Student: What surface does this binder cover? The target is large ribosomal subunit protein uL24 from Planctomycetota, possibly just one domain of it.

Target sequence: MQKIRKGDKVQLIRGAGRPQTKDEKSKPSGEVLIVHPDKGTCIVSGQNLVWKHKKGTGPDNPGGRTQLEAEVQLSNVLYFDEELGRAEKVGFKEMNGRRVRYLKKSGKVIG

Starting design, a 63-residue minibinder: DEELIREFAYLLYEYYNSPDPDYYEREIARLLRRMSRRARRRVYRKYRNFLPDGVMEFFPDFQ

Structure prediction before any mutation:
Amino acid sequence: MQKIRKGDKVQLIRGAGRPQTKDEKSKPSGEVLIVHPDKGTCIVSGQNLVWKHKKGTGPDNPGGRTQLEAEVQLSNVLYFDEELGRAEKVGFKEMNGRRVRYLKKSGKVIG
Amino acid sequence: DEELIREFAYLLYEYYNSPDPDYYEREIARLLRRMSRRARRRVYRKYRNFLPDGVMEFFPDFQ
């Protein structure tokens, strides 16, 4: 069950862009700009930048390159809590008739 | 049917991308009450890892 939403700070845990050093692991990889539940992916700000090649169609329309964030599989990210300085798994629990997200290790409610 | 499934996809997108996920979770629940069991099974198969926790009661036979 996916718990990541737009606006969450996250850390990559697999693939390119995953933090390698203690310093990198103490910081988020980026913020979620959009979630695509139909694909199981998200866009993380500043992560997985790729050049998209636009093919030319003739001498008057040469191709070019643009840089865009590529989609990241949601299984490759964890929620990052800036106050705690680490990533944690997220769960749901009921509080006052509402289902809220919480950090499973710390128990912190995040919304 | 197809129309309800498209509406489900829209509401689920907004659940993850809007500032008010509680509203869209309630709208998803309302829509699921209107769906046939067949339509609910189709959305479960496609979105099972993305279903809001508060609507899992609509999918008890599919786990």

Tutor: It covers the target's N-terminal stretch, M1 to K6, and a neighboring strand and loop around I34, V35 and P37, with one edge reaching F92 and R99. The structures and binding changes discussed here all come from computer prediction, and none is a laboratory measurement.

Student: Binder F50 rests against target Q2, P37, G40 and L74. Binder D53 touches M1 and F92 and forms a salt bridge with R99. Does F50T+D53E impair binding?

Tutor: No, predicted binding improves, and this becomes the best design so far. T50 touches P37 and hydrogen-bonds to its backbone, while E53 keeps the same neighbors without the salt bridge. A small polar side chain may suit the P37 loop, though either replacement could be responsible.

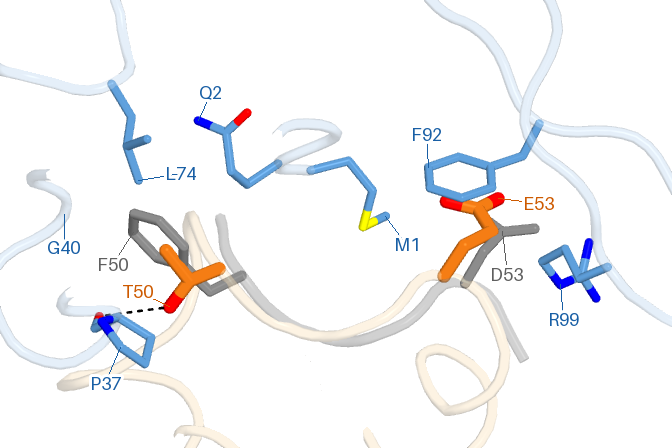
F50T+D53E near target P37, F92 and R99, with old side chains gray, new ones orange and target residues blue. The close-ups each come from a single predicted structure, whose polar contacts are dashed; the text goes by what most predictions agree on, which may be fewer bonds.

Student: On that design, binder S18 has no lasting contact and P21 leans on target R5. S18G+P21M: good idea or bad?

Tutor: Good idea; predicted affinity rises, and both are carried forward. The G18 backbone hydrogen-bonds to R5, and M21 reaches R5, F92, R99, V100 and R101. Binder D20 and D22 now engage target R98, and Y15 switches to bonding R5 through its backbone, while the N49 bond to Q2 and the E53 contact with R99 disappear. Glycine may let the loop bend so that the long methionine can settle in.

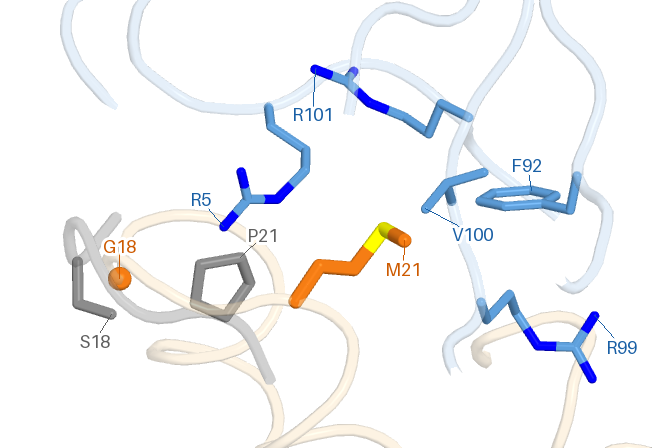
S18G+P21M beside target R5, F92, R99, V100 and R101.

Student: Binder D20 and E25 form salt bridges with target R98 and R99, respectively. Weaker or stronger with D20N+E25M?

Tutor: Much weaker in the prediction, with no reliable bound arrangement. Both replacements remove a negative charge facing an arginine, which is the likely cost.

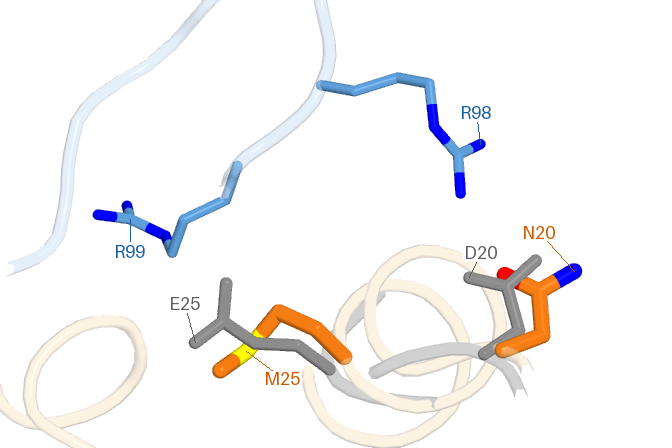
D20N+E25M overlaid on the earlier pose, with target R98 and R99.

Student: The backbone of binder Y15 bonds to target R5, and D20 pairs with R98. Briefly: Y15A+D20T and binding?

Tutor: Predicted to impair it severely. The binder's placement becomes uncertain. Alanine keeps the backbone, so I suspect the lost charge or the missing bulk of the ring.

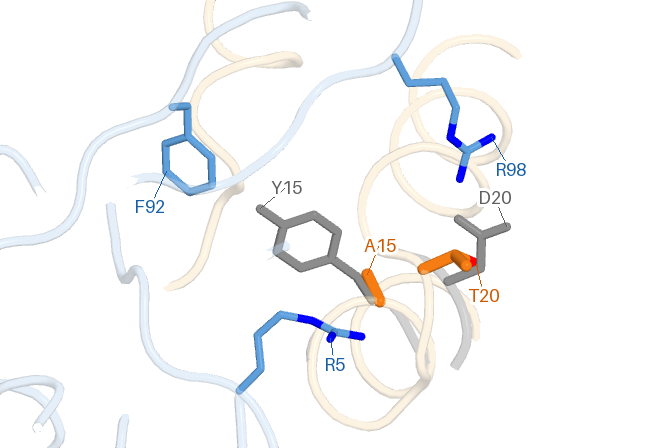
Y15A+D20T overlaid on the earlier pose, near target R5, F92 and R98.

Student: Binder Y13 lies against target I34, and E25 pairs with R99. Does Y13L+E25R hurt binding?

Tutor: Yes, badly, according to the model, which finds no convincing complex. R25 would set a positive charge against R99, although leucine may share the blame.

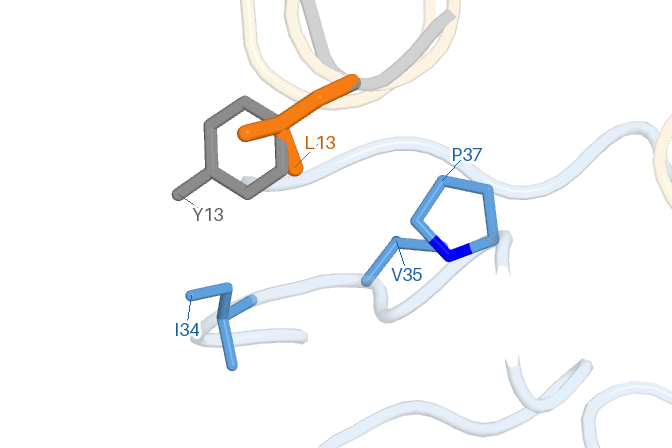
Y13L overlaid on the earlier pose, by target I34, V35 and P37.

Student: Besides Y13 on I34, binder D22 has a salt bridge to target R98 and a hydrogen bond to the R99 backbone. Is Y13M+D22I a good idea?

Tutor: A bad one; predicted binding drops. M13 shifts to P37, and I22 merely rests against R99. D20 loses its salt bridge and M21 leaves V100. Isoleucine cannot supply aspartate's polar bonds, which probably outweighs the new contacts binder Y16 and N17 make with Q2 and I34.

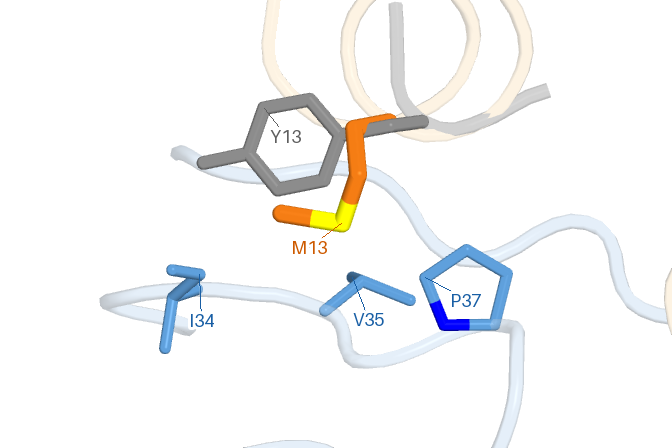
Y13M with target I34, V35 and P37.

Student: Binder G18 bonds to target R5 through its backbone, and N49 only grazes M1 and Q2. Stronger or weaker with G18T+N49L?

Tutor: Weaker, as modelled. T18 keeps the R5 bond and L49 gains a backbone bond with Q2, but D20 loses R98 and M21 loses V100 and R101. A branched residue at 18 may distort the loop that positions them.

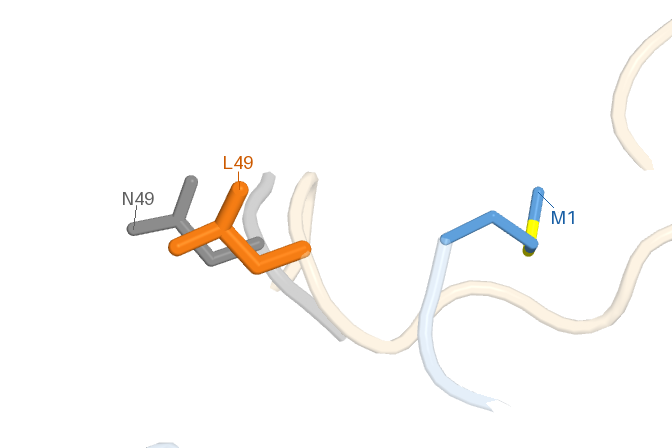
N49L next to target M1.

Student: Binder E7, in the first helix, makes no regular contact. In short, E7R and binding?

Tutor: No real effect is predicted. R7 also stays off the target, which probably explains why reversing the charge is tolerated. The design keeps E7.

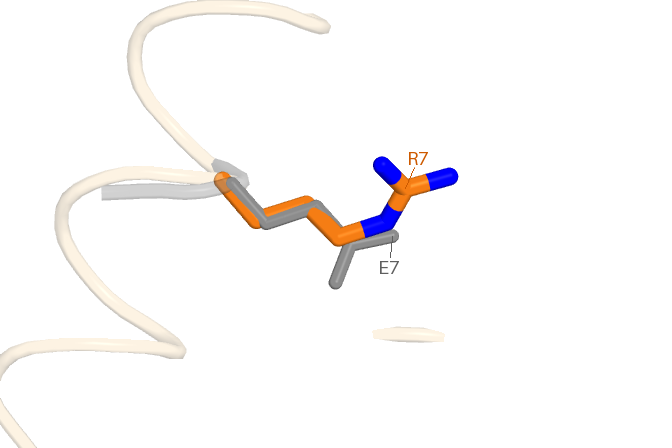
E7R, with no target residue close enough to draw.

Student: Back to binder Y15, bonded to target R5, and D20, paired with R98. Does Y15F+D20K impair binding?

Tutor: Yes, predicted binding falls sharply, and no dependable pose emerges. Phenylalanine preserves the ring, so suspicion falls mainly on lysine repelling R98, though the pair does not separate the two.

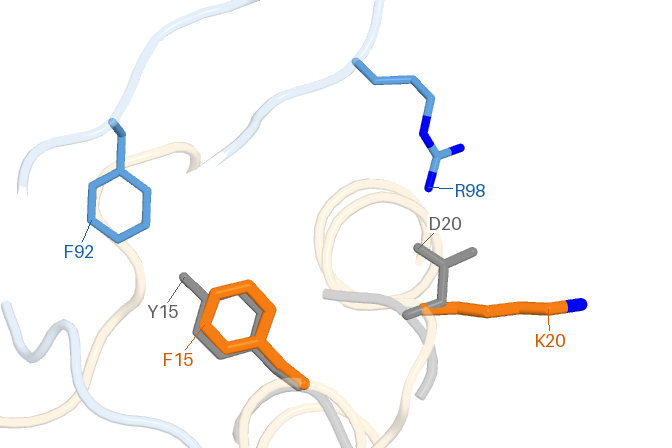
Y15F+D20K overlaid on the earlier pose, near target F92 and R98.

Student: Binder V55 sits in a loop without a steady target partner. Good or bad idea, V55I?

Tutor: Neither, really; computed binding holds steady. The slightly larger isoleucine finds no partner either, and V55 stays.

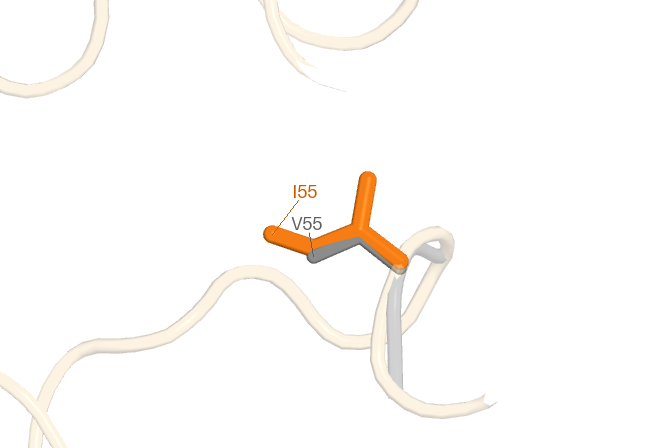
V55I, with no target residue nearby to show.

Student: Binder P60, in the fourth helix, has no persistent contact with the target. Weaker or stronger with P60R?

Tutor: Stronger in the prediction, so this candidate becomes the best design so far. R60 has no persistent contact either, so the contacts do not explain the gain.

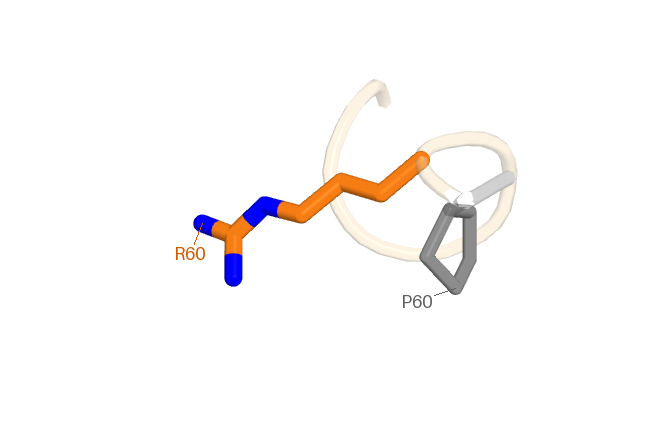
P60R, with no target residue within drawing range.

Student: Binder R26 just brushes target G97 and R98, and K46 brushes D38. What does R26Y+K46Y do to binding?

Tutor: It is expected to impair it greatly, and the model cannot place the binder with confidence. Such light contacts explain little. Two rings might crowd the interface edges, or K46 might offer a useful attraction to D38.

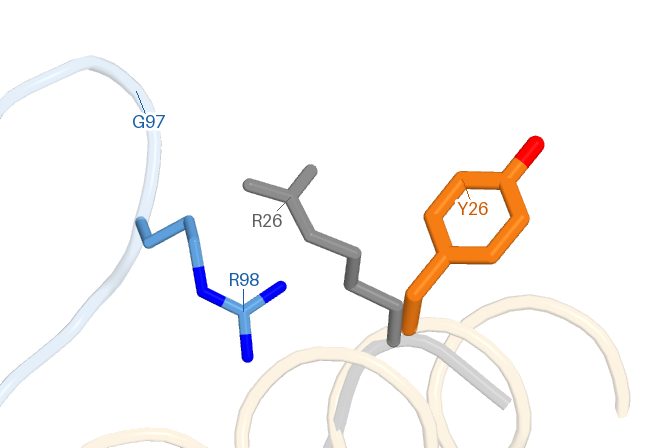
R26Y overlaid on the earlier pose, beside target G97 and R98.

Student: Binder Y16 packs against target V35 and P37 and shares a backbone hydrogen bond with K6. Does Y16L weaken binding?

Tutor: Yes, the predicted loss is large, and no trustworthy pose remains. This lone replacement shows that being hydrophobic is not enough here. Leucine could still make the backbone bond, so tyrosine's broad ring, and perhaps its hydroxyl, seems to matter.

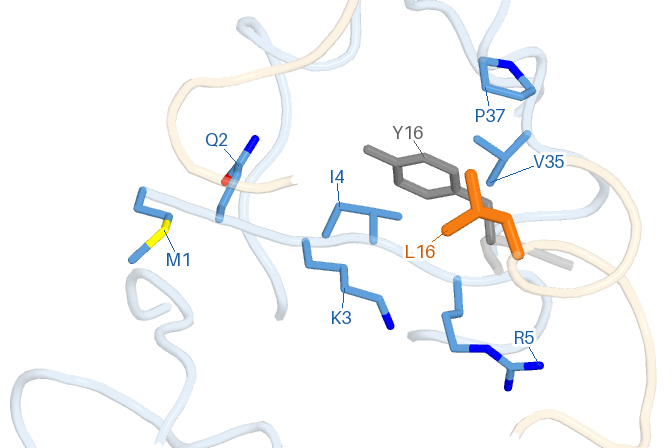
Y16L among target M1 to R5, V35 and P37.

Student: Binder Y13 touches target I34. Is Y13H by itself a good idea or a bad one?

Tutor: Neither; predicted affinity is about unchanged. H13 still lies against I34, suggesting that a smaller ring can do the job. Y13 is retained.

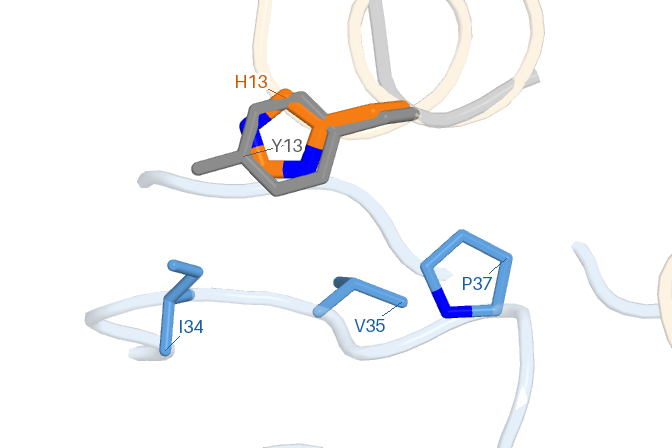
Y13H alongside target I34, V35 and P37.

Student: Binder G18 has its backbone bond to target R5, and G54 hardly reaches R99. Weaker or stronger with G18S+G54Y?

Tutor: Far weaker, the model predicts. Y54 packs against R99 and S18 keeps the R5 bond, but D20 loses R98 and M21 loses F92 and V100. The resemblance to the candidate carrying G18T suggests that the loop prefers glycine, though Y54 may also interfere.

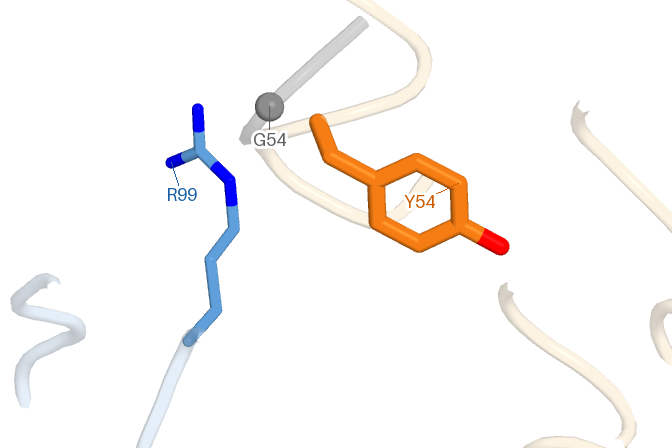
G54Y beside target R99.

Student: Binder D20 pairs with target R98, and L51 skims M1. Briefly: D20I+L51I and binding?

Tutor: A large predicted loss. I20 only grazes R5, I51 has no steady contact, and M21 slips off V100. Every candidate replacing D20 fares much worse, which points to its salt bridge, although each carries a second replacement.

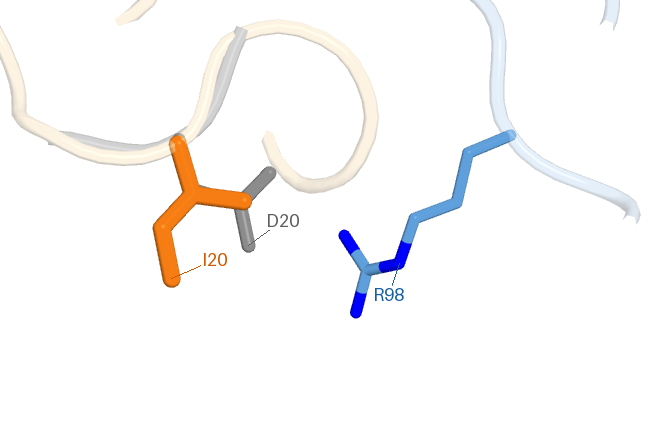
D20I near target R98.

Student: Binder K46 lightly touches target D38, while T50 touches P37 and bonds to its backbone. Does K46Y+T50F impair binding?

Tutor: Yes, heavily, in the prediction. Y46 packs against D38, F50 regains its original neighbors, and N49 bonds to Q2 again, but the T50 hydrogen bond and the D22 salt bridge with R98 are gone. Broader packing apparently does not compensate. K46Y appears in another poor candidate, so phenylalanine cannot take all the blame.

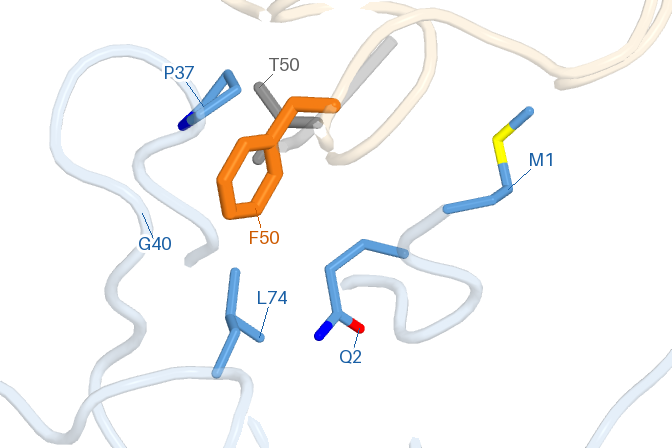
T50F with target M1, Q2, P37, G40 and L74.

Student: Binder L51 makes only glancing contact with target M1. L51P: good idea or bad?

Tutor: Bad idea; computed binding drops. P51 grazes M1 just as leucine does, so contacts give no explanation. Proline may constrain the loop next to T50.

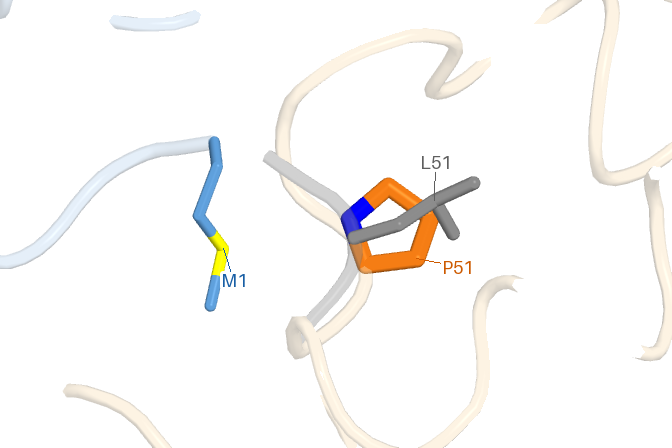
L51P next to target M1.

Student: Binder Y16 sits on target V35 and P37 with a backbone bond to K6, and E25 packs and pairs with R99. Stronger or weaker with Y16S+E25Q?

Tutor: Predicted to be much weaker, with no credible docking. Serine removes the ring and glutamine the charge. Given Y16L, losing tyrosine could be enough on its own.

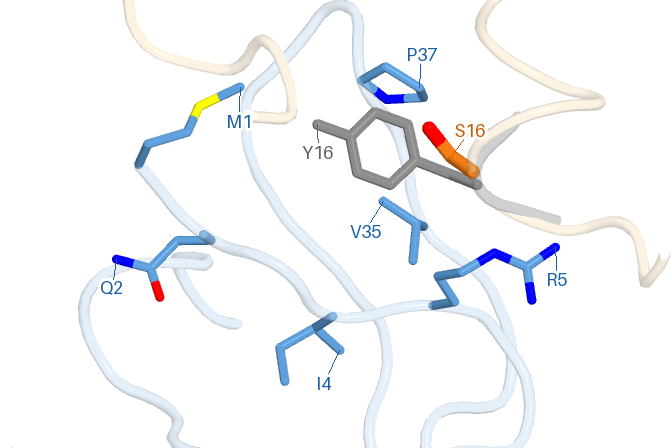
Y16S overlaid on the earlier pose, near target Q2, R5, V35 and P37.

Student: Which design comes out best overall?

Tutor: The one carrying S18G+P21M+F50T+D53E+P60R. Its predicted binding is far better than the starting design's, and its interface is modelled with confidence.

Final sequence: DEELIREFAYLLYEYYNGPDMDYYEREIARLLRRMSRRARRRVYRKYRNTLPEGVMEFFRDFQ

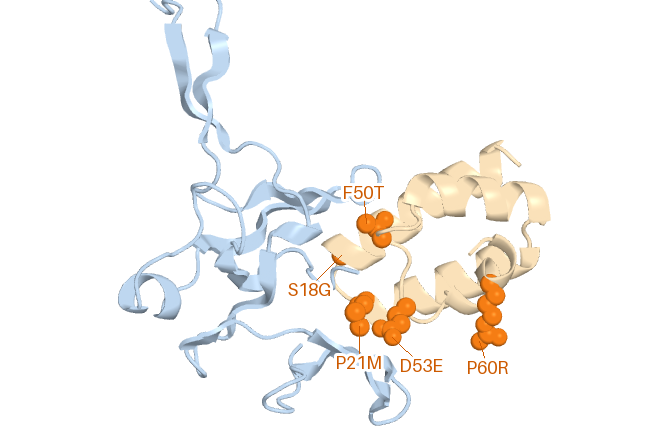
The final complex, with the target pale blue, the binder pale orange and side chains that differ from the start as orange spheres.

Student: So what does this target want from a binder?

Tutor: The predictions favor a binder that covers two patches. At the first, around target I34, V35 and P37, they favor tyrosine at binder position 16 and a ring at 13, where histidine also serves. Binder L12, N17 and Y47 complete that surface, though none is varied here. Small, polar T50 appears to suit the P37 backbone.

At the second, they favor acidic side chains at binder 20, 22 and 25 facing target R98 and R99, a long hydrophobic methionine at 21 reaching F92 and V100, and glycine at 18 in the loop beside R5. These preferences rest on paired replacements, so individual contributions remain uncertain. R60 helps in the model without an evident contact, while positions 7 and 55 tolerate the replacements tried.

The predictions argue against neutralizing or reversing those acids, shrinking Y16 and putting proline at 51. Less directly, they discourage larger residues at 18 and added rings at 26, 46, 50 or 54, even where a ring gains contact with the target.